# Fitting a minibinder to a DUF4174 surface

How does a small protein grip a surface where charged and oily side chains lie close together? This site on a DUF4174 domain-containing protein from Gammaproteobacteria mixes acidic loops and a tryptophan with a helix bearing methionine and arginine. Covering nonpolar groups is generally favorable, but stripping water from nearby charges has a cost.

Target sequence: MKRALIPCALAVIALTQTAIANNDELTDLQELIWENRIIVVNSEQNSDKLTDLFSQANHGIIDRDVIWFVLSDNDIQTNYQGAISPNFLSRVKSQYQLSNNEVILIGKDGGLKERISGLDLERLFNDIDRMPMRIREMRD

Starting 89-residue binder: MLEELKKKTEKAMKEDPDGDKDLMKLVMAGMRADRFKKYKGKDSPKYKKSMAKADKYLDKYAKKMGFDSEDFSDDEVIEFAKAMLPYNK

Computed backbone of the complex, before any changes:
């Protein structure tokens, strides 16, 4: 037992911080549902350009409660404000079987609403604006 | 008391299918609380925060429907959110 080899040192070690931090890290998209809509883009070649497109549309992104992720081979760009688990990238790619240049939209209910090739924010925003929850958000 | 709130809410949804904004927020917060209870436990900060939000919107919604939010346990609030979810998607 690897932990049993250390207990005599009174567990005042950096390793305990890693275990505690797992509760604060984003490990799965499911942690965001019922609060956020989610856009995921898998792109190995255009990640900086795609991130710029999201940044330019930031008002519309915030207005719709969107958290976005631009995934590349070894990196994640996102507007999520928090720590992200090392396992998040591979978990999301595997869970949704994301091919290069694929984009998905996940509603607040966790349902997959759209899967398209190439980022088209105008189309995705129109998709969101037709959702019953979005229509209720815009009332008054 | 929970069943009475459910029945009254179902009737109100038939009269206004677009629903009540506080009910929508209550349902969303309750569903988040349920998920964090399952995945991180009742002691987690994310569960507590989600449950506090659900309690806030329950207070607003239950008052409108003629109920006292203090009559409902946390588990009953989550059960209500689950039951009302199909009417609020």
């Amino acid at each position: 037992m690897k932990r049993a080899l250390i207990p005599c040192a009174l567990a005042v070690i950096a390793l305990t911080q890693t275990a505690i931090a797992n509760n604060d890290e984003l490990t799965d998209l499911q942690e965001l549902i019922w609060e956020n809509r989610i856009i995921v883009v898998n792109s190995e070649q255009n990640s900086d350009k795609l991130t710029d497109l999201f940044s330019q549309a930031n008002h519309g992104i915030i207005d719709r409660d969107v958290i976005w992720f631009v995934l590349s081979d070894n990196d994640i760009q996102t507007n999520y404000q928090g720590a992200i688990s090392p396992n998040f990238l591979s978990r999301v790619k595997s869970q949704y079987q994301l091919s290069n240049n694929e984009v998905i939209l996940i509603g607040k209910d966790g349902g997959l609403k759209e899967r398209i090739s190439g980022l088209d924010l105008e189309r995705l925003f129109n998709d969101i604006d037709r959702m019953p929850m979005r229509i209720r958000e815009m009332r008054d | 008391m929970l069943e009475e709130l459910k029945k009254k809410t179902e009737k109100a949804m038939k009269e206004d299918p677009d629903g009540d904004k506080d009910l929508m927020k209550l349902v969303m917060a309750g569903m988040r609380a349920d998920r964090f209870k399952k995945y991180k436990g009742k002691d987690s900060p994310k569960y507590k925060k989600s449950m506090a939000k659900a309690d806030k919107y329950l207070d607003k919604y239950a008052k409108k429907m003629g109920f006292d939010s203090e009559d409902f346990s946390d588990d009953e609030v989550i059960e209500f959110a689950k039951a009302m979810l199909p009417y609020n998607k």

All structures and outcomes here come from prediction, and none has been measured. Each mutant is compared with the parent, the best design up to that point, and every edit is in the binder.

## 1. What does K89F do at the binder's tail?

K89F leaves predicted binding about the same. Lysine's salt bridge to target D109 gives way to phenylalanine packing against target W34 and M133, perhaps an even trade. The edit is not kept.

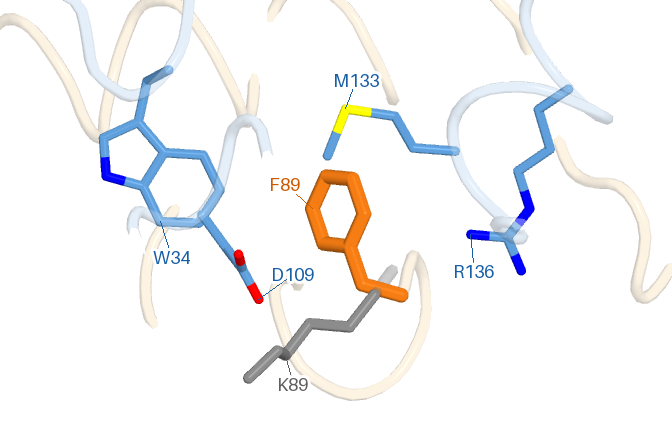
K89F is shown with the old side chain gray, the new one orange, and target W34, D109, M133 and R136 blue. In every panel, a dashed line is a polar contact in that particular model; the description keeps to bonds found in a majority of the models.

## 2. How does M31G in helix 2 fare?

M31G is predicted to bind worse and is dropped. Methionine rests against target W34, whereas glycine has no side chain to offer and can loosen a helix. Either could matter, though the mutant cannot be placed reliably on the target.

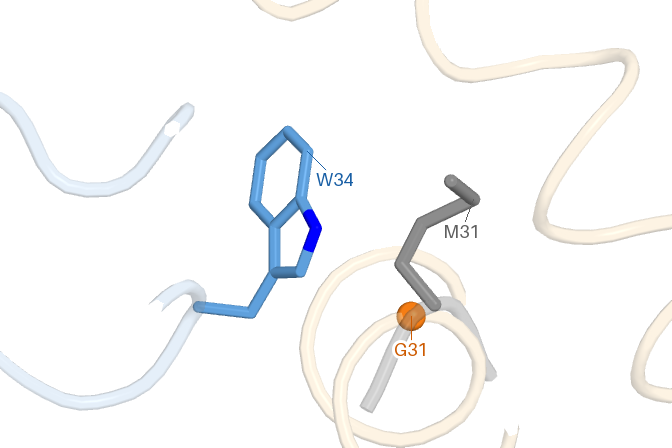
M31G is shown beside target W34.

## 3. What follows from R32D in helix 2?

R32D underperforms in silico. The parent's arginine hydrogen-bonds to the backbone of target E31 and I33, lies against W34 and E35, and forms a salt bridge with E35. A short, negative aspartate probably cannot replace that network, although its binding geometry is uncertain. Arginine stays.

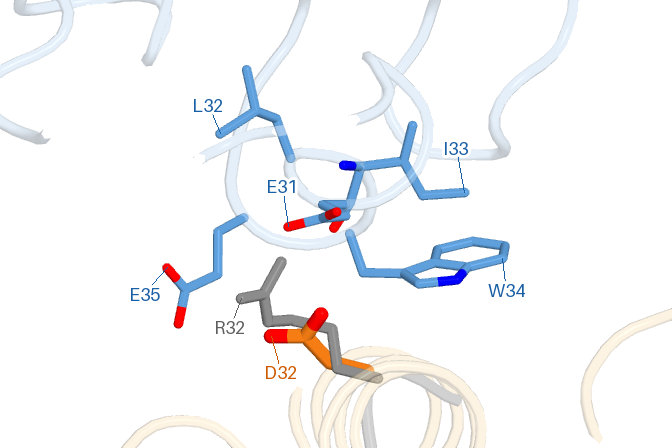
R32D appears with target residues E31 through E35.

## 4. How do K21N and Y87R behave together?

The pair makes a poorer predicted binder and is discarded. In the parent, K21 in helix 2 bonds to target D140 and the backbone of R139, while the backbone of binder Y87 in helix 4 bonds to target R136. The mutant has no dependable docked model, and neither edit can be singled out.

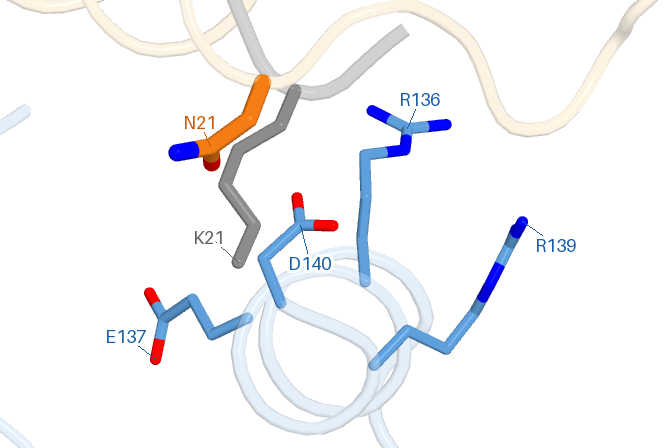
K21N is drawn near target R136, E137, R139 and D140.

## 5. What happens with R32Y?

R32Y is predicted to bind far worse, so the parent stands. Tyrosine cannot form the salt bridge to target E35, and its rigid ring may fit poorly where arginine reaches the target backbone. With no trustworthy placement, this remains an inference.

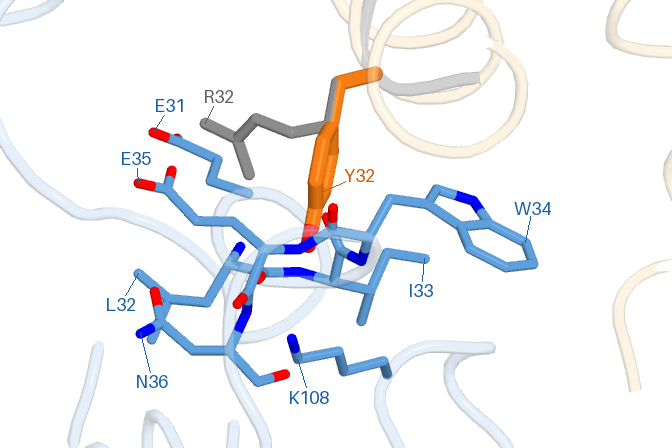
R32Y is laid onto the parent's pose near target E31, I33, W34 and E35.

## 6. What is the effect of F36R in helix 2?

F36R is computed to be roughly neutral and is not kept. Phenylalanine leans on target E31, while arginine instead pairs with target E35. Binder R35 also loses its hydrogen bond to target Q30, so gains and losses may cancel.

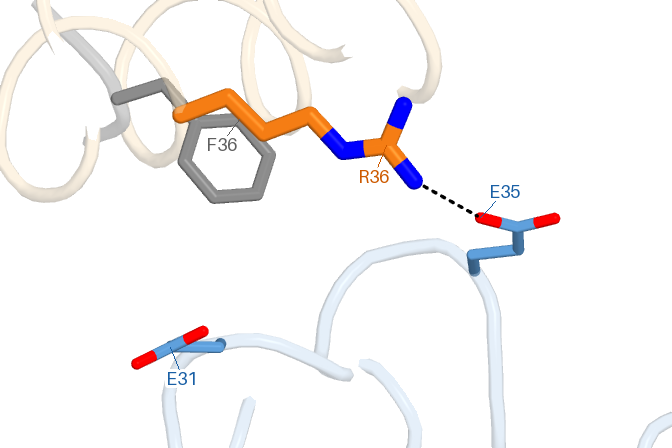
F36R is shown with target E31 and E35.

## 7. How does K21F compare with the parent?

K21F performs about equally in silico, and lysine stays. The ring rests against target D140, replacing a salt bridge to that residue and a hydrogen bond to the target R139 backbone. Those polar links appear dispensable.

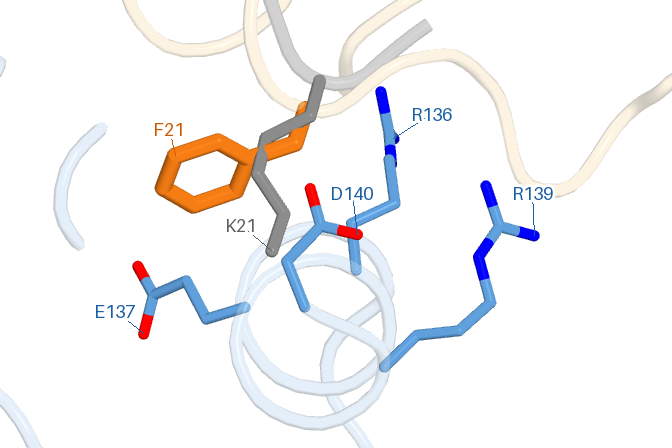
K21F appears beside target R136, E137, R139 and D140.

## 8. What does D16F do in the loop before helix 2?

D16F makes little difference to predicted binding and is set aside. Aspartate only grazes target R139, and phenylalanine finds no lasting partner, so little seems to be lost or gained.

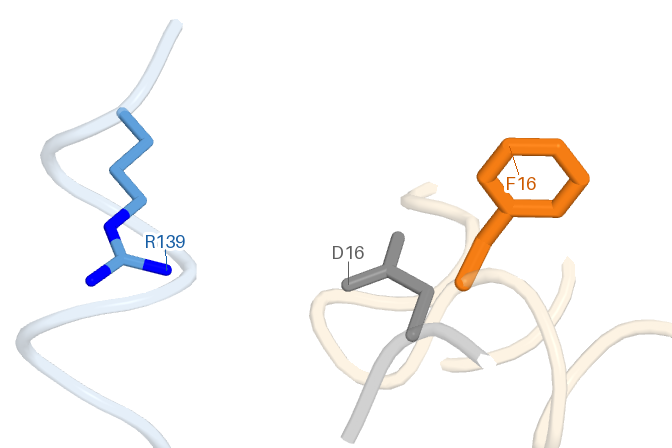
D16F is drawn with target R139.

## 9. What comes of K21L?

With K21L, the modelled interface holds level. Leucine gives up lysine's polar bonds and sits against target E137 and D140, again suggesting that packing can substitute for charge here. The parent is unchanged.

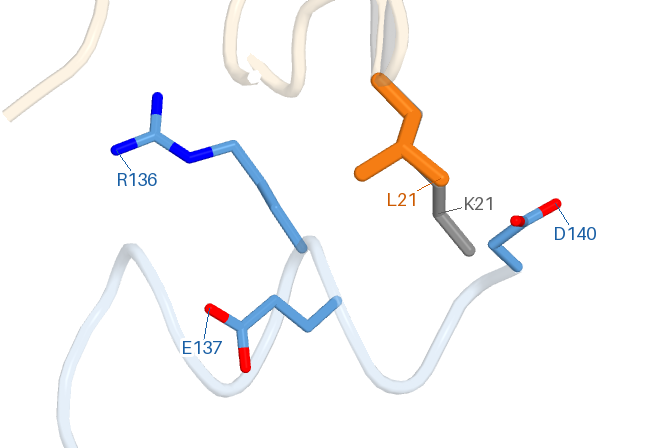
K21L is shown near target R136, E137 and D140, with the parent laid onto the new pose.

## 10. How do R35L and N88F fare together?

This mutant is predicted to bind far better and becomes the parent. In helix 2, R35 contacts target Q30 and I33, whereas L35 lies against target E31. In the tail, N88 only brushes target M133 and R136, whereas F88 packs against R136 and hydrogen-bonds to it through the backbone. Added nonpolar contact may explain the gain, but the credit cannot be divided between the edits.

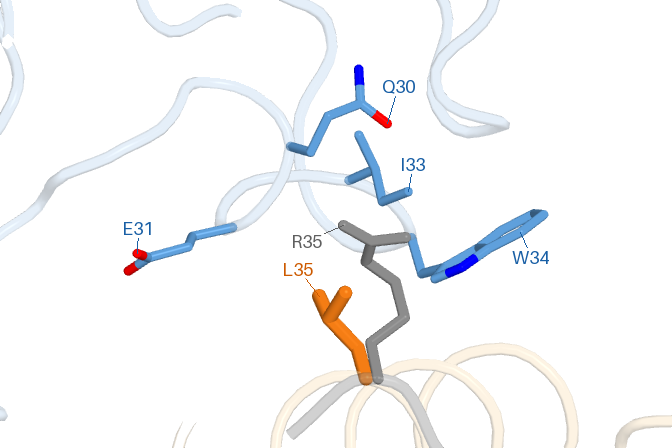
R35L appears with target Q30, E31, I33 and W34.

## 11. What do K21T and R32H do in combination?

Together they are computed to be unfavorable, and neither is kept. T21 still touches target D140, and H32 retains arginine's hydrogen bonds and packing, but the salt bridges to target D140 and E35 disappear. Since other edits at binder position 21 lose that charge harmlessly, R32H is the likelier cause, though it is not tested alone.

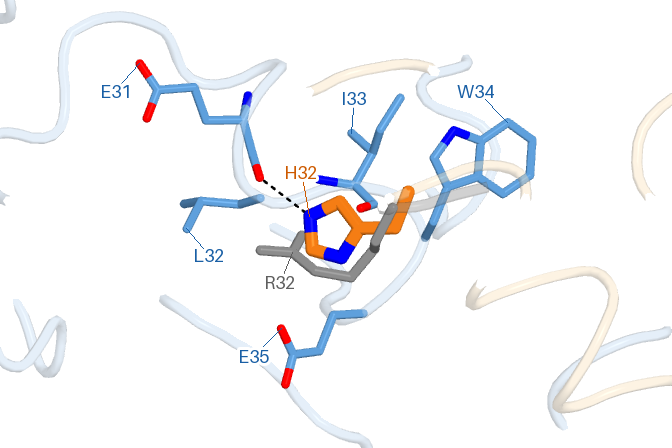
R32H is drawn beside target residues E31 through E35.

## 12. How does the interface respond to M31V?

The modelled interface deteriorates with M31V, so methionine stays. Valine still meets target W34, but it is shorter and less suited to a helix. Binder P17 and M24 lose contacts with target R136 and M133, respectively, which suggests a shifted fit.

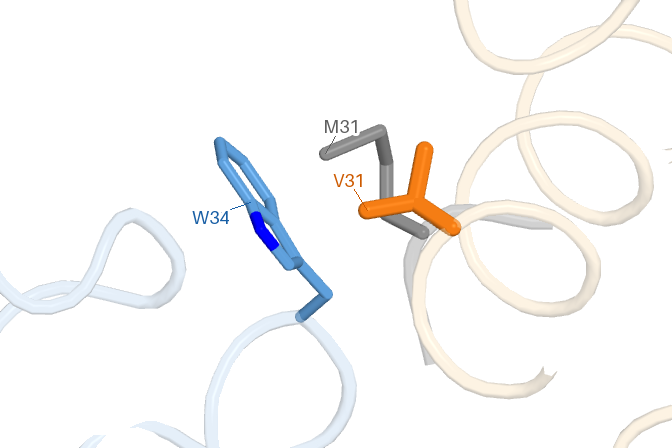
M31V is shown next to target W34.

## 13. What does Y39R do in helix 2?

Y39R outperforms the parent in silico and is carried forward. Tyrosine hydrogen-bonds to target D28, while arginine forms salt bridges with both target D28 and E31 and lies along E31. A long, positive side chain appears to suit this acidic patch.

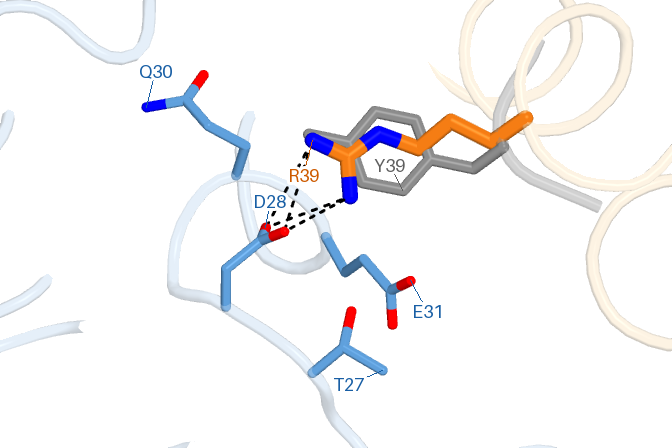
Y39R appears with target T27, D28, Q30 and E31.

## 14. What follows from L85A in helix 4?

L85A gives a better predicted binder, which becomes the parent. Alanine touches target W34 just as leucine does. Elsewhere, binder D16, G19 and M24 gain contacts with target R139, R136 and M133, respectively, while binder Y87 and F88 let go of R136. The smaller side chain may let the binder settle differently, though the contacts alone do not establish why it helps.

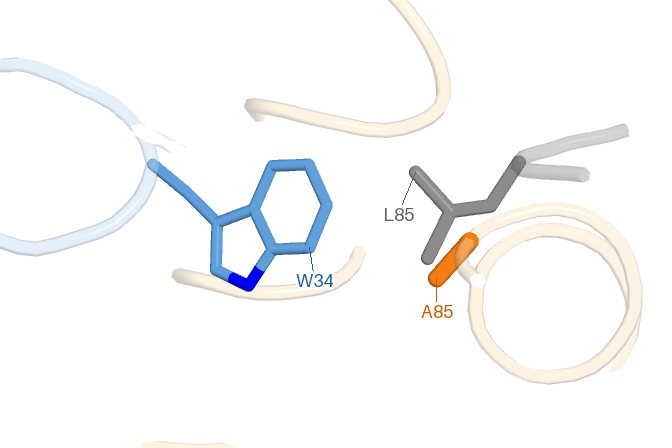
L85A is drawn beside target W34.

## 15. What happens when G19A accompanies R39E?

The double mutant underperforms in silico and is dropped. Binder position 19 loses its backbone hydrogen bond to target R136. Position 39 loses its salt bridges to target D28 and E31 and scarcely reaches Q30. Charge repulsion is plausible, but G19A may contribute too.

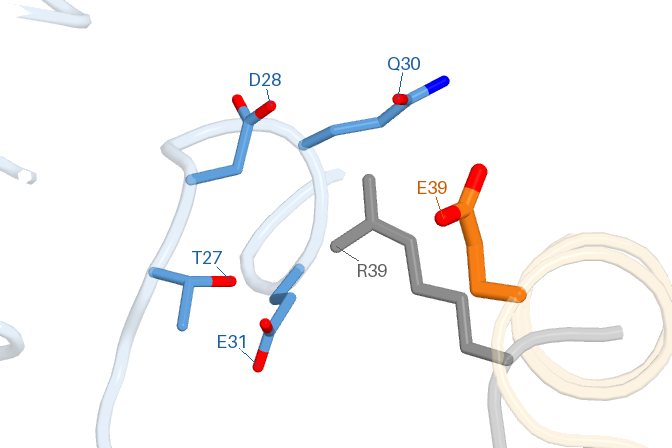
R39E is shown with target T27, D28, Q30 and E31.

## 16. How do D16E and G19I compare with the parent?

Predicted binding is about the same, and neither edit is kept. E16 lacks aspartate's salt bridge to target R139, while I19 preserves the backbone bond to target R136 and adds packing against P132 and R136. These changes may offset each other.

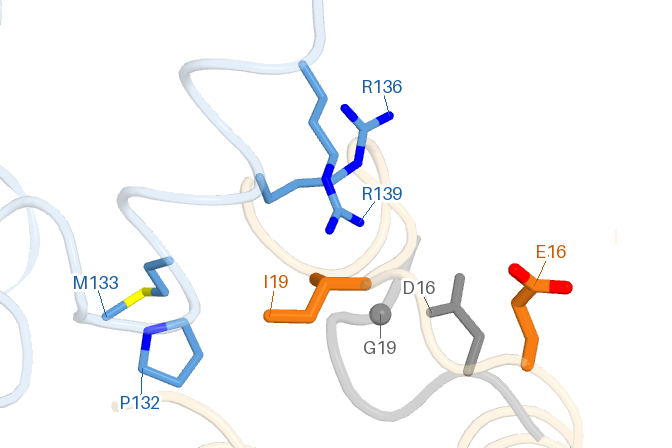
G19I and D16E appear near target P132, M133, R136 and R139.

## What does this target want from a binder?

The best design overall carries R35L, Y39R, L85A and N88F, and is predicted to bind far better than the start.

Its sequence: MLEELKKKTEKAMKEDPDGDKDLMKLVMAGMRADLFKKRKGKDSPKYKKSMAKADKYLDKYAKKMGFDSEDFSDDEVIEFAKAMAPYFK

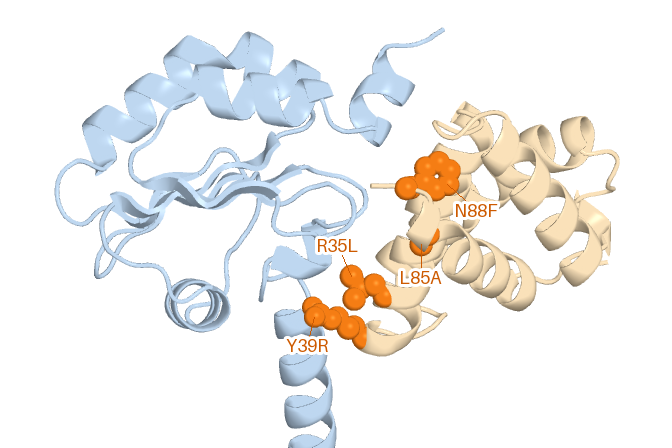
The whole final complex shows the target in pale blue and the binder in pale orange, with side chains that differ from the start as orange spheres.

The predictions favor an interface built on binder helix 2, with arginines facing the target's acids: R32 at target E35 and the nearby backbone, and R39 at target D28 and E31. They also favor nonpolar cover for target W34 and M133, supplied by binder M24, M28, M31, A85 and F88. Size matters by position, with long methionine preferred at 31 and small alanine at 85. Binder L35 and F88 are supported only as a pair.

Binder positions 16, 21, 36 and 89 tolerate the single edits tried, without predicted gain. The predictions argue against replacing R32, shortening M31 and, less certainly, placing an acid at position 39.